Designing a minibinder against a DUF4178 domain-containing protein

The target is a DUF4178 domain-containing protein from Maricaulis sp.

Target sequence: MTLISSLAPLAIAVSGVLSDAPVPQDIRFDVFRNGSPMGAHEVAFSRTDAGDLRVDIDIDLSVRFGPIQVFRYEHDATEYWRNGDLVAVQAATFSDGEWSRWQAGFEQASQIDFDVLPPSSHWLGYDPTLSAVLNTETGEAMEVVIESYEPAPFDTGAGSVMARRVRMTGSLTVDLWYDEAGNWVGCEFEARGQRIRYVLAT

Starting minibinder sequence: DEYQRRILARLKRFMERFYEENNKGGNIERLDVDVEYDEEDEQLSLKLRLRVYEDGESEDYIFYIYYDPEDDSIIVEPE

Predicted structure:
Amino acid sequence: MTLISSLAPLAIAVSGVLSDAPVPQDIRFDVFRNGSPMGAHEVAFSRTDAGDLRVDIDIDLSVRFGPIQVFRYEHDATEYWRNGDLVAVQAATFSDGEWSRWQAGFEQASQIDFDVLPPSSHWLGYDPTLSAVLNTETGEAMEVVIESYEPAPFDTGAGSVMARRVRMTGSLTVDLWYDEAGNWVGCEFEARGQRIRYVLAT
Amino acid sequence: DEYQRRILARLKRFMERFYEENNKGGNIERLDVDVEYDEEDEQLSLKLRLRVYEDGESEDYIFYIYYDPEDDSIIVEPE
């Protein structure tokens, strides 16, 4: 149980290059701001014709006050993984009323060493020895410190599971939870004085 | 100073997009904008008064728009 269960997320990432391997199960969170719903964060998996794992990340957040939308955030990113390695990323982010876009690893000349700078998309988890991640909003490095804690009961909002808490600090501050199979099951942080909590959708 | 002028220009551009997005249905009957500066906190803000028509009635809303340097983001807060 322990060895095979612990390797499931790694096996999924490694199998992302193999053309006949199953893709991971899609992830969906409902996102709450101080207990009030504000939108969703989704991660969808598929296989390209070339056998790469394609990961589509969609974040869609908004807050209204009466008839007025006072906050809007959208993040659309696509990651391509081959043999467990990130090989390309493209992203578009709507924030503060403006869109921004970047990409790397495609035939256009822009290249990033993804081996030492994994994306900040959270779904695959993080090696606790990392000191930087690729900010998927900007395409720039973010310095981080990563701490991992022993598994403990965690309320996903859709049920309780044993999960390992991972805390990322530095250029950003976020708590992440991963179950014993390595699935991303929770996220919490503060932004603009507001507590943001992810709840697994059913 | 030049920093404050850049912030003000950014706030004004954001306010224009904010108004445009929230007035797609034509429900905003009036927009009044005042520029405010808090000398103690050295903070610029835009004070917006919106009159919104819905279901045969109009209501006024007041929002503040300002830049948060800690998060590098523009904040909209109701009064």

Every structure, contact and outcome described here is computed; nothing has been measured in a laboratory.

1. The first mutant carries F18S, S73W and I74E, and it is strongly disfavored by the calculation. In the starting design, which serves as the reference, F18 sits on the binder's helix and packs against target I68. S73 and I74 lie on the fourth strand: S73 hydrogen-bonds to target R192, while I74 packs on target D96 and bonds to it through its own backbone. With all three changed, the model no longer settles on a reliable placement, so the new contacts can't be read. A likely contributor is I74E, which brings a negative charge towards the acidic D96, but the three mutations are not separated. The reference stays.

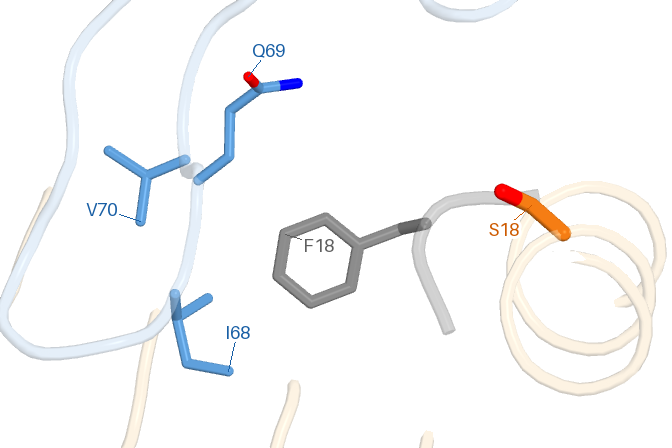
Close-up of F18S laid onto the earlier design's pose, with the old side chain in gray, the new one in orange and target residues I68, Q69 and V70 in blue. Here and below, any dashes link polar atoms that lie close in one sampled model; some don't hold up in repeat predictions, and the text doesn't count them.

2. The next mutant combines F18R on the helix with V52I on the second strand. Predicted binding is far weaker. In the reference, F18 rests on target I68 and V52 on target P67, both greasy contacts. The mutant has no dependable pose to compare. Arginine puts a positive charge where an aromatic ring met a hydrophobic residue, which probably hurts; V52I is a much milder swap, though its share is unknown. The reference is unchanged.

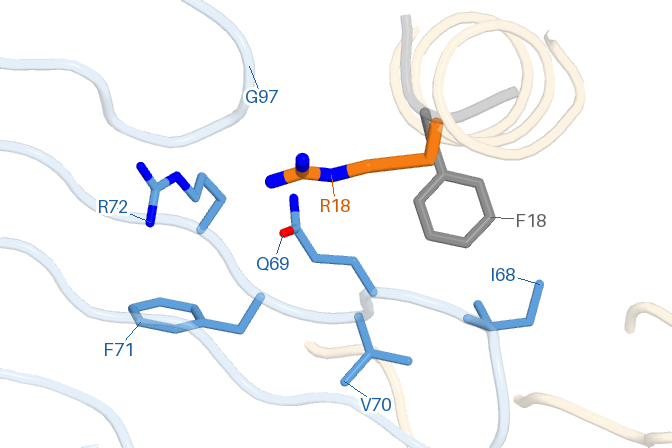
Close-up of F18R with target residues I68, Q69, V70, F71, R72 and G97.

3. F14Y and V76R come together in this mutant, and its predicted affinity falls sharply. F14, on the helix, packs on target D96 and G97; V76, on the fourth strand, packs on target V70. Neither contact can be traced in the mutant, whose position on the target is uncertain. The charge that V76R sets against a hydrophobic valine is a plausible cause. F14Y adds only a hydroxyl group, and this pairing can't show whether that matters. The mutant is set aside.

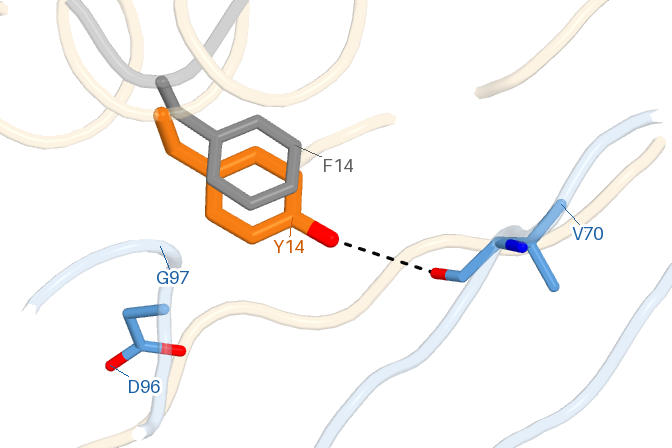
Close-up of F14Y with target residues V70, D96 and G97.

4. Here R5E and E16R swap charges at two helix positions, and the calculation sees essentially no change. Neither residue has a lasting contact with the target, before or after. The one difference is nearby: binder R13, itself unmutated, now forms a salt bridge with target E98. That extra charge pair brings no visible gain in predicted affinity. With nothing to separate the two designs, the reference is kept.

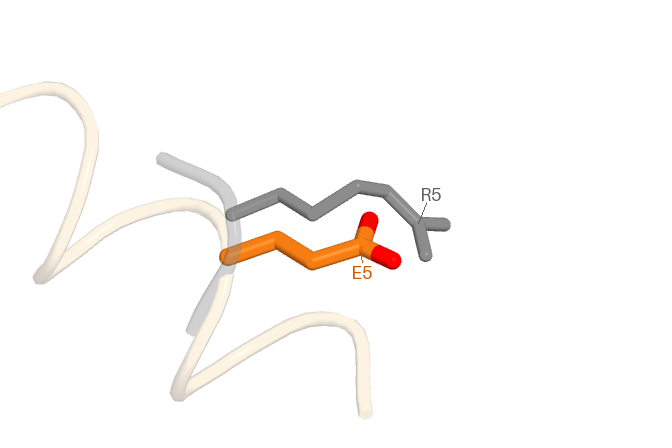
Close-up of R5E, with no target residue near enough to be drawn.

5. This mutant joins F14Y and R17N on the helix with P69D in a loop, and it is expected to be a much weaker binder. In the reference, F14 packs on target D96 and G97, while R17 packs on G97 and E98 and forms a salt bridge with E98. P69 has no stable target contact. The predicted pose becomes unreliable, so no replacement contacts can be named. Asparagine carries no charge and can't keep the salt bridge, which may contribute, but the loss can't be assigned to any one of the three. The reference remains.

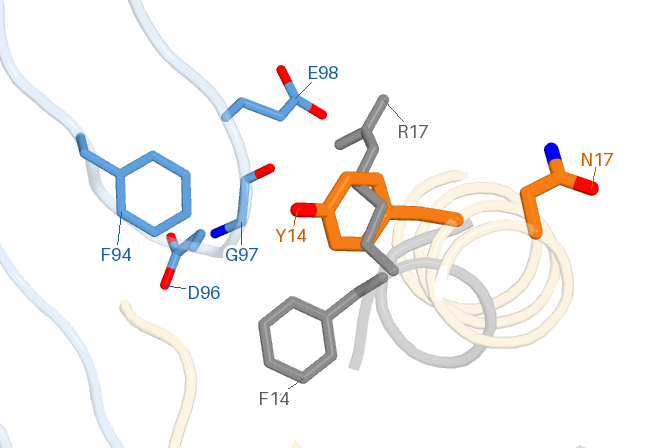
Close-up of F14Y and R17N laid onto the earlier design's pose, with target residues F94, D96, G97 and E98.

6. E54R, I74D and I75T are tested together, and the calculation disfavors them heavily. E54, on the second strand, only grazes target P67. On the fourth strand, I74 packs on target D96 and makes a backbone hydrogen bond to it, and its neighbor I75 packs on target R192. The mutant has no trustworthy pose. As with I74E, I74D places an acid by the acidic D96, and repulsion is a reasonable suspect; the other two mutations may also play a part. The reference is not replaced.

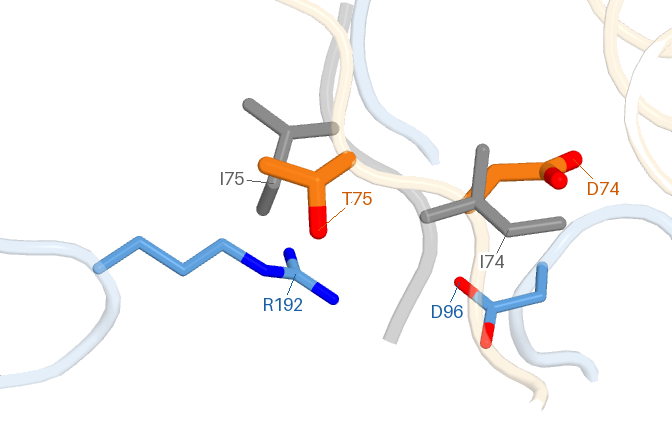
Close-up of I74D and I75T laid onto the earlier design's pose, with target residues D96 and R192.

7. E16D on the helix is paired with F63L on the third strand, and predicted binding is stronger. E16 has no steady target contact, and neither does D16. F63 packs on target F65, I68 and V70, whereas L63 keeps only I68. Around it, binder F18 now also reaches V70 and Y61 also reaches I68, while L50 lets go of I68. One reading is that the smaller leucine lets its neighbors share this greasy patch, though E16D came along too. This mutant becomes the reference, carrying both D16 and L63 forward.

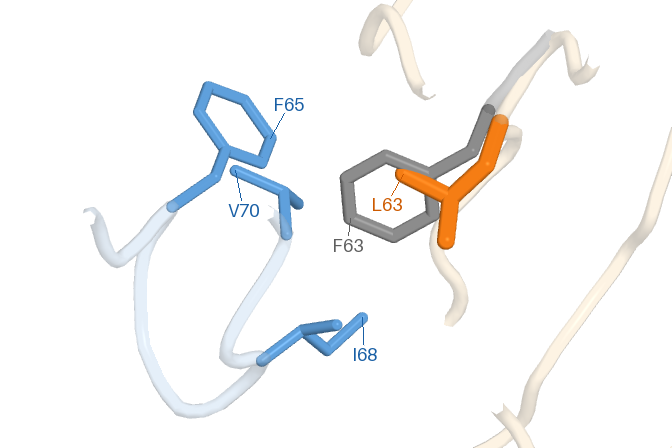
Close-up of F63L with target residues F65, I68 and V70.

8. Q4N on the helix and L63F, which restores the original phenylalanine, leave predicted affinity about where it was. Position 4 has no steady contact with the target either way. F63 regains its packing on target F65 and V70 as well as I68, but binder V52 and Y61 both lose their contact with I68. The gains and losses may roughly cancel. The result also tempers the previous one: leucine's advantage over phenylalanine at position 63 is not clear-cut. The reference keeps L63.

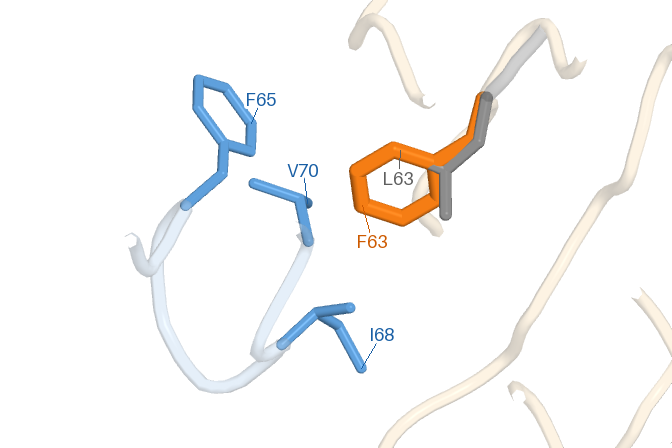
Close-up of L63F with target residues F65, I68 and V70.

9. This mutant has R17E on the helix, L50W on the second strand and I75V on the fourth, and its predicted binding is neither clearly stronger nor clearly weaker. R17 packs on target G97 and E98; E17 merely brushes G97. W50 now packs on target I68, which L50 hardly reached, and V75 holds the same contact with R192 as I75 did. Binder R13 also picks up a salt bridge with E98, and N22 packs on Q69. These additions may offset what is lost at position 17. The reference stays in place.

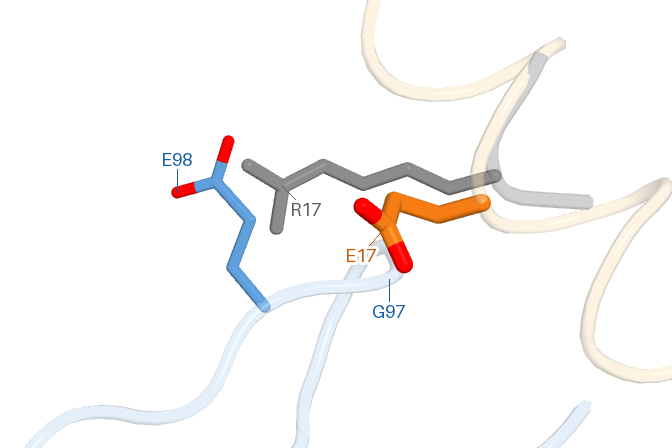
Close-up of R17E with target residues G97 and E98.

10. N22D, Y61M and L63M are introduced together, and predicted affinity drops steeply. On the helix, the N22 side chain hydrogen-bonds to the backbone of target Q69. On the third strand, Y61 packs on target F65, P67 and I68, and L63 packs on I68. The calculation can't place the mutant with confidence. Methionine is still hydrophobic, but Y61M gives up an aromatic ring that touches three target residues, and N22D adds a charge at a hydrogen-bonding position. Either could matter, and the test doesn't tell them apart. The reference holds.

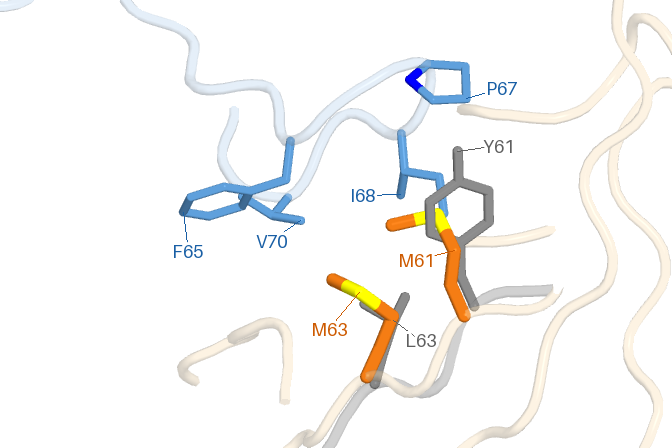
Close-up of Y61M and L63M with target residues F65, P67, I68 and V70.

11. F18E and L63G make up this mutant, which is expected to be a far weaker binder. In the reference, F18 packs on target I68 and V70, and L63 also packs on I68. No reliable pose is left. Both mutations strip hydrophobic surface from the same patch: glutamate replaces a ring with a charge, and glycine has no side chain to pack with. That fits the outcome, without saying which mutation weighs more. The reference carries on.

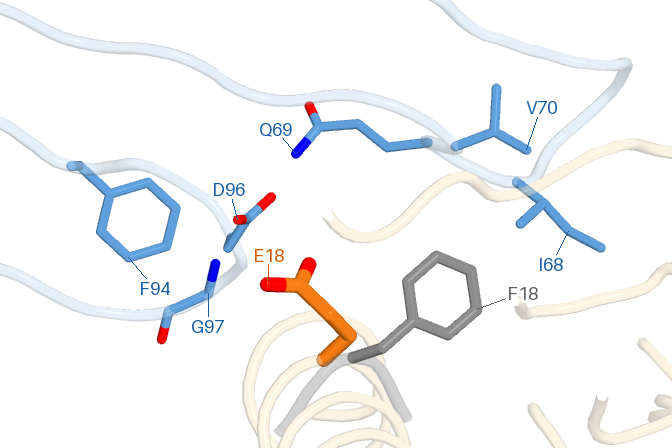
Close-up of F18E laid onto the earlier design's pose, with target residues I68, Q69, V70, F94, D96 and G97.

12. Two helix mutations, F14R and N22T, are strongly disfavored by the calculation. This time the new contacts are visible. R14 still packs on target D96 and hydrogen-bonds to its backbone, but the packing on G97 is gone. T22 loses the hydrogen bond that N22 made to the backbone of Q69 and only skims I68 and Q69. Binder L63 adds a contact with F65. The lost hydrogen bond and the lost aromatic packing are both candidate causes, and a new polar contact at position 14 evidently doesn't make up for them. The reference is retained.

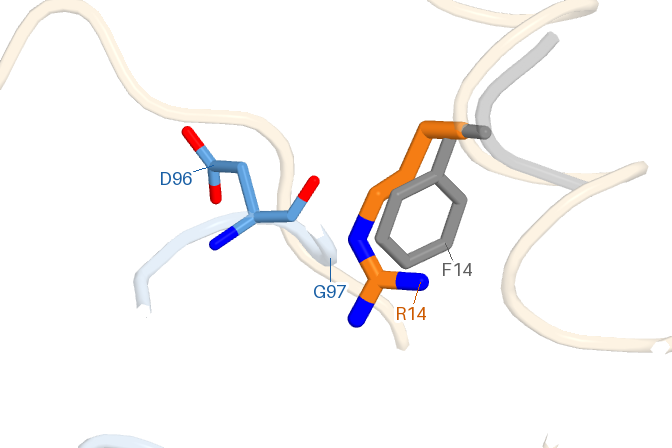
Close-up of F14R with target residues D96 and G97.

13. V52G and L63R, on neighboring strands, make predicted binding much weaker. V52 packs on target P67 and I68, and L63 packs on I68 as well. The mutant's pose can't be trusted, so its contacts are unknown. Glycine removes the valine side chain, and arginine brings a charge to a hydrophobic spot, so both probably work against this surface. The reference is untouched.

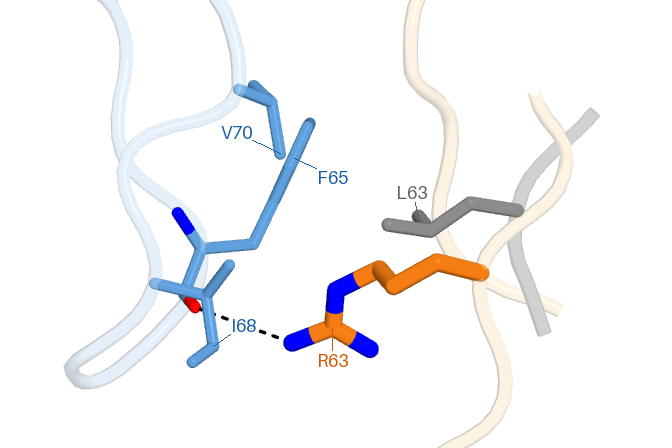
Close-up of L63R with target residues F65, I68 and V70.

14. R17V on the helix, D32S on the first strand and S58Y on the third are combined, and predicted affinity rises. R17 packs on target G97 and E98; V17 keeps G97 and gives up E98. Positions 32 and 58 show no steady target contact before or after. The contacts alone don't explain the gain, since the only listed change is a loss. Perhaps a small hydrophobic residue simply suits the spot beside G97, but the other two mutations can't be ruled out. This mutant is the new reference, with V17, S32 and Y58 carried forward.

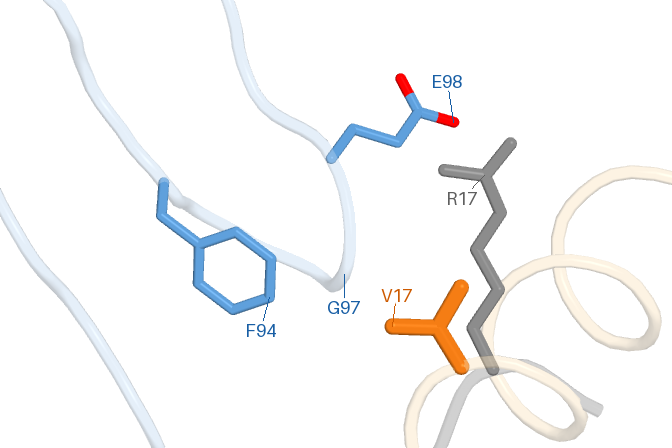
Close-up of R17V with target residues F94, G97 and E98.

15. V17R, S32D and L63F return three positions to their starting residues, and the result is expected to be a weaker binder. R17 regains its packing and salt bridge with target E98 but loses G97. F63 again packs on F65, I68 and V70, and N22 now packs on I68, while Y61 loses I68. Position 32 still has no steady contact. More contacts, then, do not mean stronger predicted binding here. L63F made little difference when it was tried with Q4N, which hints that position 17 or 32 matters more, without proving it. The reference stands.

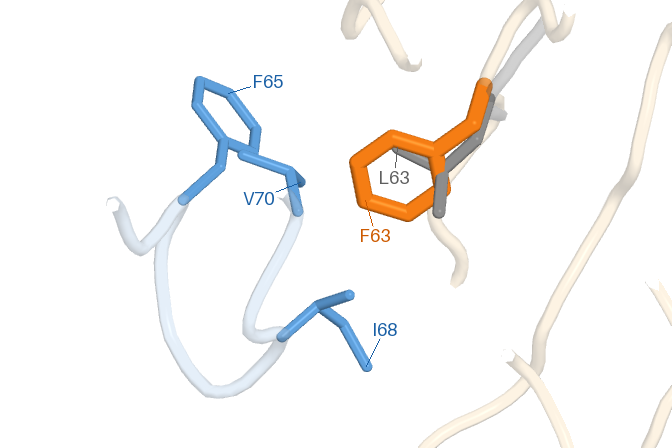
Close-up of L63F with target residues F65, I68 and V70.

The best design overall is therefore the mutant with R17V, D32S and S58Y, built on E16D and F63L. Its predicted binding is far stronger than that of the starting design.

Final minibinder sequence: DEYQRRILARLKRFMDVFYEENNKGGNIERLSVDVEYDEEDEQLSLKLRLRVYEDGEYEDYILYIYYDPEDDSIIVEPE

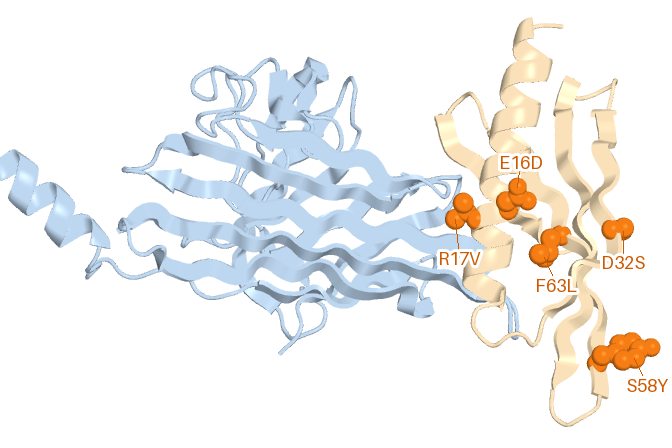
The whole final complex, with the target in pale blue, the binder in pale orange and the side chains that differ from the start as orange spheres.

What does this target want from a binder? The predictions favor a hydrophobic core facing target F65, P67, I68 and V70, supplied by binder F18, V52, Y61, L63, V76 and P78. At position 18, serine, arginine and glutamate all appeared in much weaker mutants, so an aromatic ring looks like the safe choice. Position 63 accepts leucine or phenylalanine; glycine, arginine and methionine all came with large losses, though never alone.

Around target D96 and G97, the predictions favor F14 as it is, since tyrosine and arginine appeared only in much weaker mutants. I74 also looks best kept, and acids are best avoided there, so close to D96. N22 is worth keeping for its side-chain hydrogen bond to the backbone of Q69. At position 75, valine seems to stand in for isoleucine, while threonine is doubtful.

Position 17 is more forgiving. Its salt bridge with E98 looks dispensable, and valine is part of the best design, although its own contribution was never isolated. Most of these mutations were tested in company, so the advice about single positions is a set of well-supported suspicions, best checked one mutation at a time.